# Redesigning a minibinder for the SEC14-like protein 1 GOLD domain

The target is the GOLD domain of human SEC14-like protein 1. All structures and binding outcomes here are computed predictions, not experimental findings.

Target sequence: TETIYQSASVFKGAPHEILIQIVDASSVITWDFDVCKGDIVFNIYHSKRSPQPPKKDSLGAHSITSPGGNNVQLIDKVWQLGRDYSMVESPLICKEGESVQGSHVTRWPGFYILQWKFHSMPACAASSLPRVDDVLASLQVSSHKCKVMYYTEV

Starting binder: MWAFVVVARIGSQYKFRAEYRETEEEARRKAEEAVEEYREQGIEALHHLYPEDEGRPFSRREIRALAREQDAELARR

The binder's second strand pairs with a target strand, Tyr14 and Phe16 making backbone hydrogen bonds to target Gln101 and Ser99. Binder Gln13 rests against target Trp31, Phe42 and Leu92. Binder Lys15 forms a salt bridge with target Glu98, while Arg60 and Arg64, on the second helix, face target Asp32 and Asp34. This design is the first baseline.

## Trial 1

Serine 12 to lysine alters a loop residue hydrogen-bonded to target Glu89 and Ser103; phenylalanine 16 to histidine replaces a ring touching target Ser99, Val100 and Gln101. The pair basically leaves predicted binding as it was. Both residues make fewer contacts, but strand pairing survives, which may be enough.

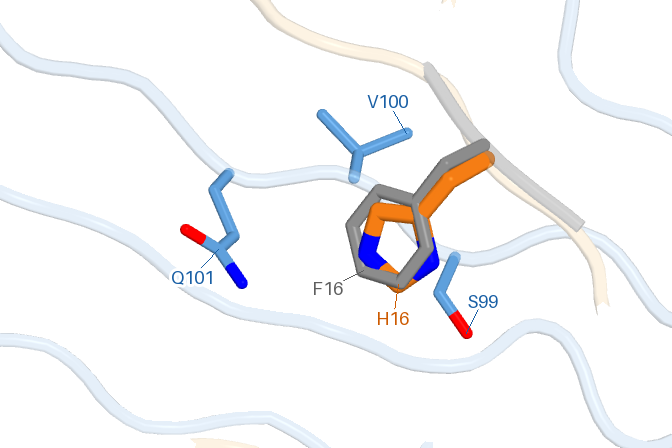
Phenylalanine 16 (gray) to histidine (orange), with target Ser99, Val100 and Gln101 (blue). Each close-up shows one of several predicted models, with close polar atoms joined by dashes; the text counts only contacts that most of the models share.

## Trial 2

Lysine 15 to histidine, arginine 60 to histidine and arginine 64 to tryptophan replace the partners of target Glu98, Asp32 and Asp34, alongside phenylalanine 16 to tyrosine. Judged against the baseline, they confer greatly diminished predicted binding. No reliable pose emerges; losing three positive charges opposite acidic residues is a plausible cause.

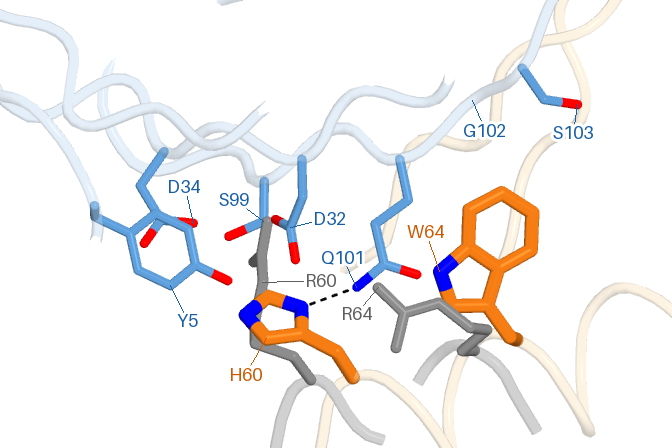
Arginine 60 to histidine and arginine 64 to tryptophan, with target Tyr5, Asp32 and Asp34.

## Trial 3

Valine 6 to alanine, glutamate 40 to serine, aspartate 53 to glycine and glutamate 69 to alanine affect residues without steady target contact. When they are introduced, predicted binding is essentially unchanged, probably because the replacements also stay outside the interface.

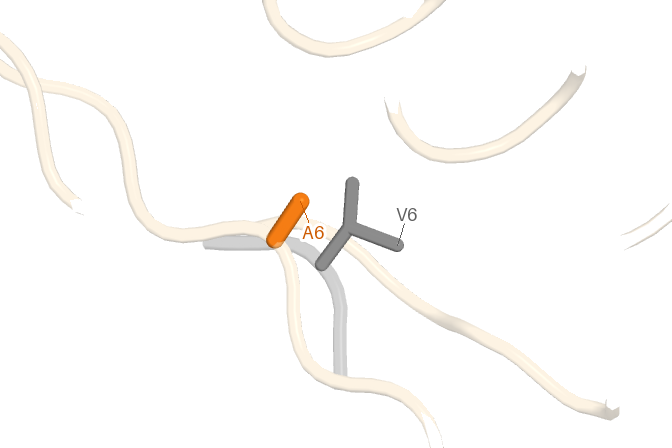
Valine 6 to alanine, with no target residue nearby.

## Trial 4

Lysine 15 to leucine and arginine 64 to tyrosine replace the partners of target Glu98 and Asp32. The first helix takes glutamate 37 to leucine and, at a position grazing Glu98, tyrosine 38 to arginine. With these present, the binder's grip is expected to hold. Arg38 takes over the Glu98 salt bridge and Tyr64 hydrogen-bonds to target Ser99, perhaps compensating.

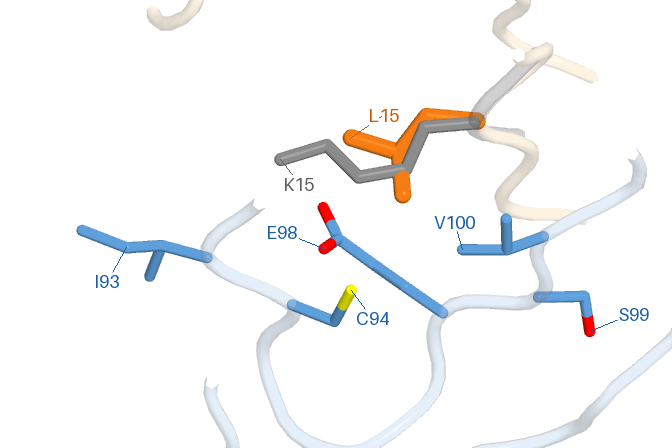
Lysine 15 to leucine, with target Ile93, Glu98 and Val100.

## Trial 5

Glutamine 13 to tyrosine and phenylalanine 16 to tyrosine alter contacts with target Trp31 and Ser99; arginine 60 to histidine and arginine 64 to serine face the target aspartates. The variant likely ranks alongside the baseline. Tyr13 reaches target Ile44, and His60 hydrogen-bonds to both aspartates, possibly standing in for the salt bridges.

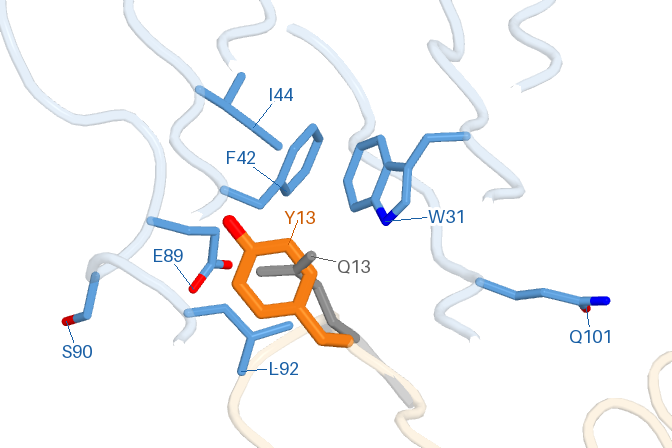
Glutamine 13 to tyrosine, with target Trp31, Phe42 and Ile44.

## Trial 6

Serine 12 to glycine removes a side chain beside target Glu89 and Ser103; arginine 17 to leucine replaces one contacting target Glu96 and Gly97. Together they may render the binder more potent, by prediction, and become the baseline. Gly12 bonds backbone to backbone with Ser103, and Leu17 leans on target Glu98. Glycine's flexibility may let the strand pairing extend, though neither change is tested alone.

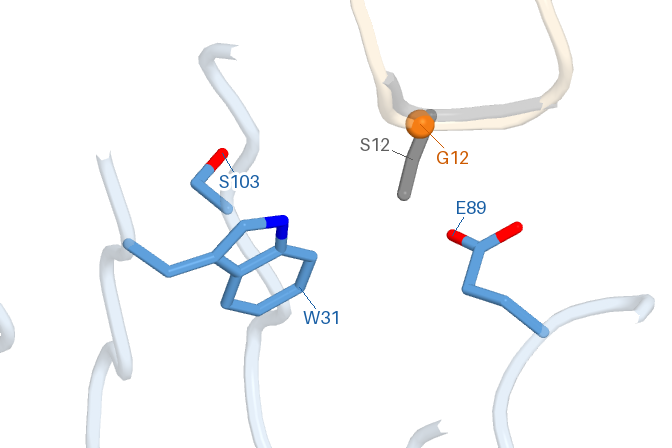
Serine 12 to glycine, with target Trp31, Glu89 and Ser103.

## Trial 7

Glycine 12 to serine alters the backbone partner of target Ser103, while glutamate 22 to proline lies in a noncontacting loop. Their effect is to reduce predicted binding. Ser12 bonds to target Glu89 but no longer to Ser103, a possible reason.

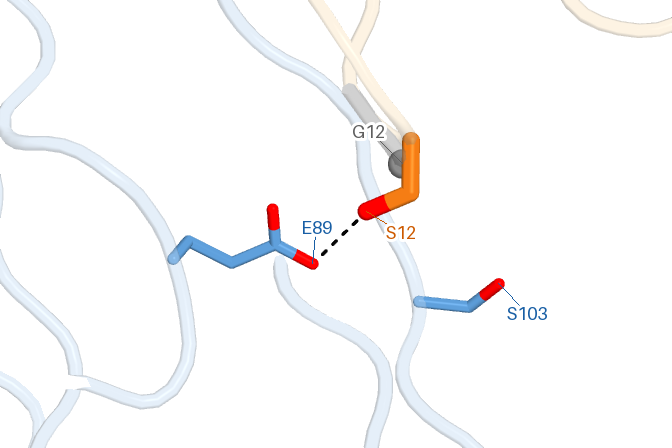
Glycine 12 to serine, with target Glu89 and Ser103.

## Trial 8

Glutamine 13 to phenylalanine replaces the hydrogen-bond partner of target Trp31. Valine 5 to leucine, tyrosine 38 to phenylalanine and glutamine 41 to arginine involve little or no contact. Against the baseline, the set confers much weaker predicted binding. The binder cannot be placed confidently, so contacts offer no explanation.

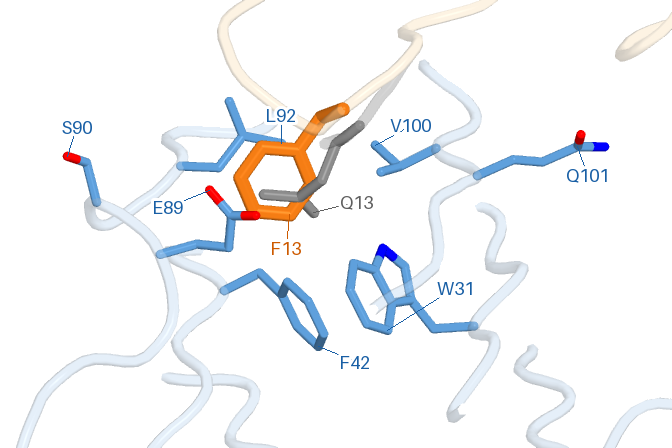
Glutamine 13 to phenylalanine, with target Trp31, Phe42 and Leu92.

## Trial 9

Glycine 12 to asparagine, glutamine 13 to methionine, tyrosine 14 to lysine and phenylalanine 16 to asparagine alter the partners of target Ser103, Trp31, Gln101 and Ser99, respectively. When they enter the baseline, modelled binding is sharply weakened. Pairing persists at binder positions 14 and 16, but the Ser103 and Trp31 hydrogen bonds disappear, which may account for the drop.

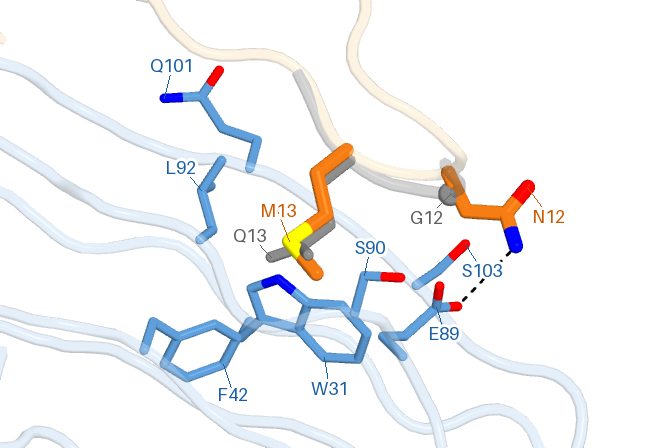
Glutamine 13 to methionine and glycine 12 to asparagine, with target Trp31, Glu89 and Ser103.

## Trial 10

Glutamine 13 to methionine and phenylalanine 16 to tyrosine change residues touching target Trp31 and Ser99. Provided both are present, the binder's hold is predicted to loosen. Tyr16 stays paired, while Met13 touches more hydrophobic surface without bonding to Trp31. Extra packing apparently does not repay that bond here.

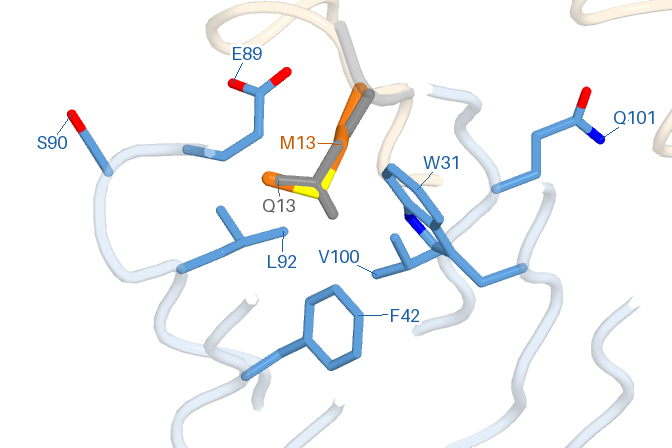
Glutamine 13 to methionine, with target Trp31, Phe42 and Leu92.

## Trial 11

Glycine 12 to serine and leucine 17 to arginine alter contacts with target Ser103 and Glu98; tyrosine 38 to histidine and glutamate 54 to aspartate are peripheral. The variant likely ranks far below the baseline. Arg17 returns to target Glu96 and Gly97. The Ser103 bond and both salt bridges of binder Arg60 vanish, plausibly contributing.

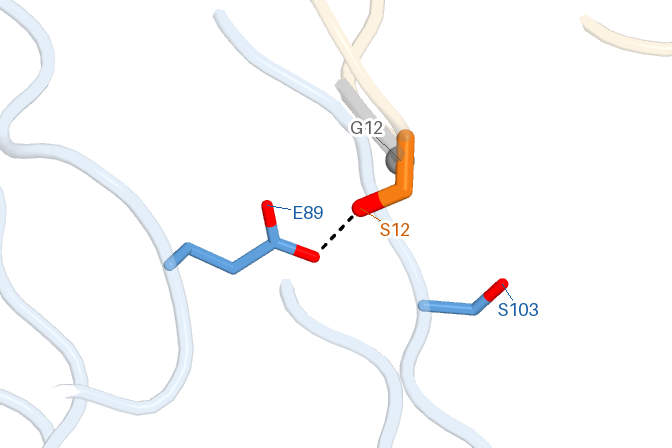
Glycine 12 to serine, beside target Glu89 and Ser103.

## Trial 12

Glycine 12 to serine and leucine 17 to lysine again change the neighbours of target Ser103 and Glu98. The prediction is that they render the binder less potent. Lys17 touches target Gly97 and Glu98 without a salt bridge. Ser12 still bonds to Ser103, but not backbone to backbone, which may matter.

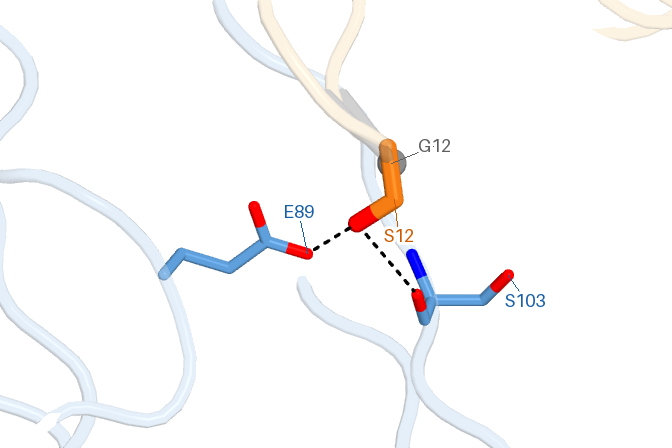
Glycine 12 to serine, near target Glu89 and Ser103.

## Trial 13

Glycine 12 to serine and tyrosine 14 to glutamine alter the backbone partners of target Ser103 and Gln101; glutamate 36 to arginine and leucine 66 to isoleucine occupy noncontacting helix positions. The set basically leaves computed binding as it was. The Ser103 bond goes, but Gln14 now lies against Gln101, perhaps offsetting the loss.

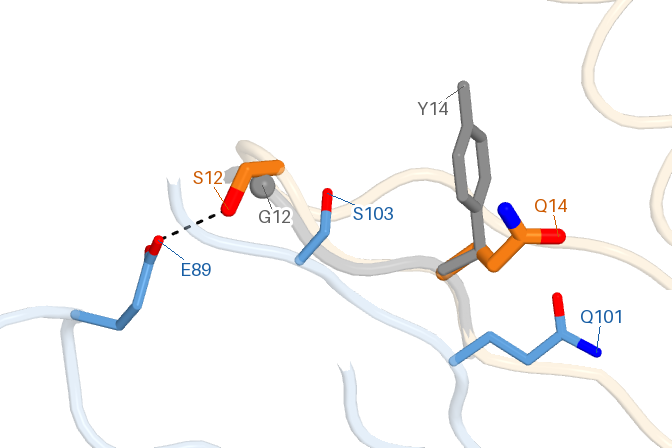
Glycine 12 to serine and tyrosine 14 to glutamine, with target Glu89, Gln101 and Ser103.

## Trial 14

Glutamine 13 to phenylalanine, at target Trp31, accompanies three changes with little or no contact: alanine 31 to valine, tyrosine 38 to phenylalanine and glutamate 54 to aspartate. Judged against the baseline, they confer greatly diminished predicted binding. Phe13 packs much as the tolerated Tyr13 does, hinting that a polar group matters. However, both Phe13 variants also carry Phe38, so the cause is unresolved.

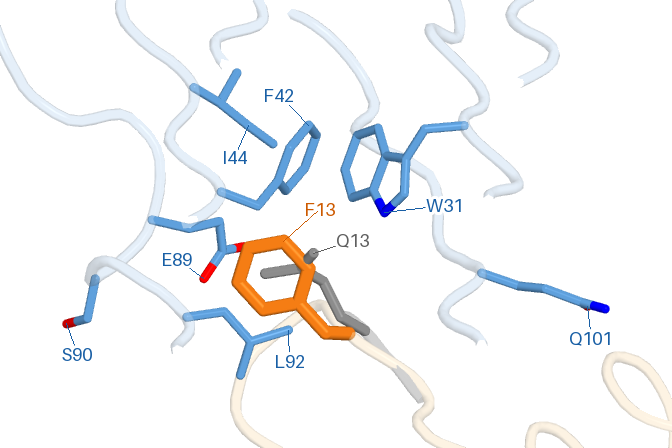
Glutamine 13 to phenylalanine, with target Trp31, Phe42 and Ile44.

## Trial 15

Tyrosine 14 to arginine and leucine 17 to arginine change residues contacting target Gln101 and Glu98; glutamate 22 to proline and lysine 30 to arginine lie outside the interface. When they are introduced, predicted binding is improved, and this becomes the baseline. Arg14 adds packing and another hydrogen bond to Gln101, and Arg17 forms a salt bridge with Glu98. Long, charged side chains seem to suit this polar surface.

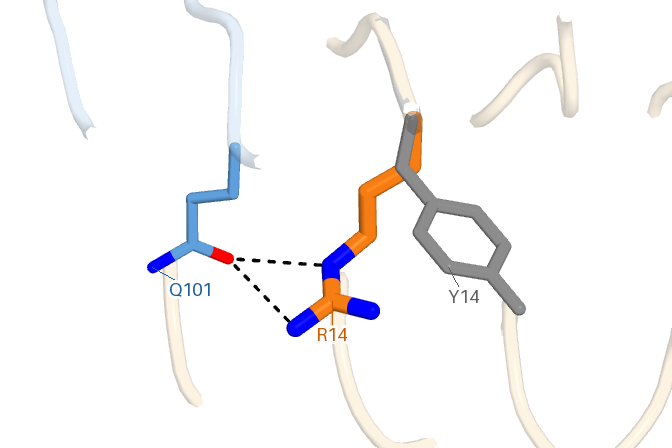
Tyrosine 14 to arginine, with target Gln101.

## Trial 16

Glycine 12 to serine, at target Ser103, joins three noncontacting changes: valine 6 to alanine, glutamate 54 to proline and arginine 77 to glutamine. With these present, the hold is expected to tighten slightly, and all carry forward. Ser12 only grazes the target, while binder Arg17 gains contacts with target Glu96 and Gly97. The contacts do not clearly explain the small gain.

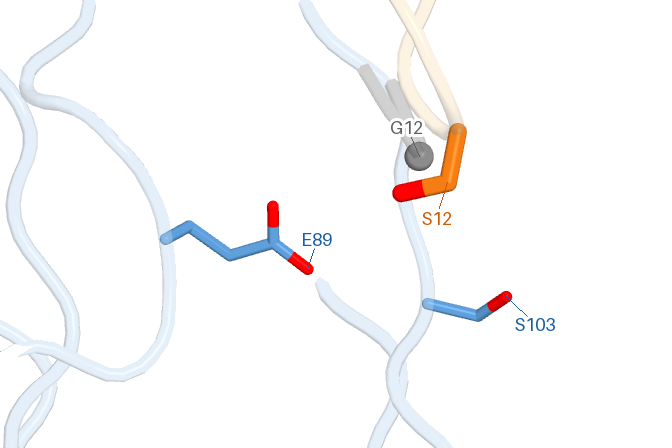
Glycine 12 to serine, alongside target Glu89 and Ser103.

## Trial 17

Arginine 14 to threonine, lysine 15 to tryptophan, glutamate 37 to valine and arginine 64 to histidine replace partners of target Gln101, Glu98, Lys95 and the two aspartates. They are predicted to render the binder far less potent. No dependable pose results, plausibly because several salt bridges go at once.

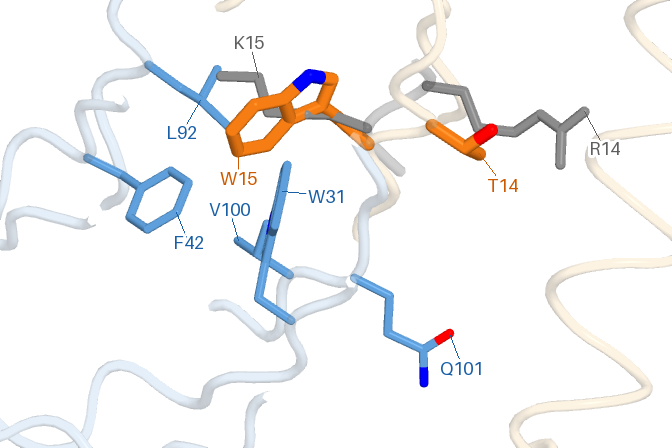
Lysine 15 to tryptophan and arginine 14 to threonine, with the old binder overlaid on the new pose near target Trp31, Val100 and Gln101.

## What the target wants

The best design comes from trial 16, with a confidently modelled interface and predicted binding far better than the start. Of its net changes, only Arg14 steadily contacts the target.

Final binder: MWAFVAVARIGSQRKFRAEYRPTEEEARRRAEEAVEEYREQGIEALHHLYPEDPGRPFSRREIRALAREQDAELARQ

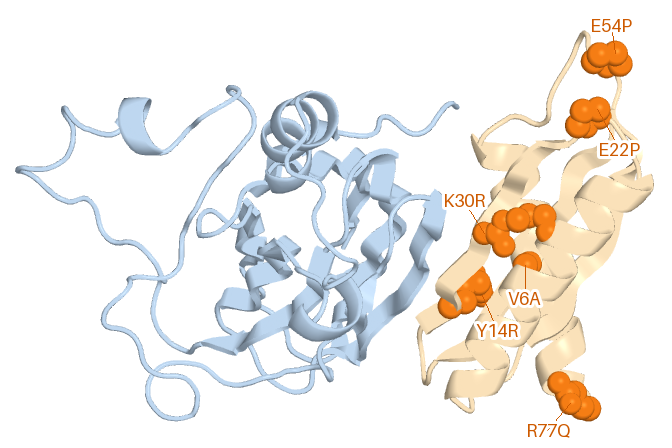
The final complex, target pale blue and binder pale orange, with side chains differing from the start as orange spheres.

The predictions favor a binder strand paired to target Gln101 and Ser99 through positions 14 and 16, with arginine at 14 also engaging Gln101 and phenylalanine at 16 lying along the target strand. At 13 they favor glutamine bonded to target Trp31; tyrosine is tolerated, whereas methionine and phenylalanine appear only in lower-ranked designs. Glycine at 12 seems helpful in some backgrounds but is dispensable.

They also favor complementary charge: binder Lys15 and Arg17 near target Glu98, binder Arg60 and Arg64 at target Asp32 and Asp34, and binder Glu37 opposite target Lys95. They argue against removing several of these charges without supplying other polar contacts.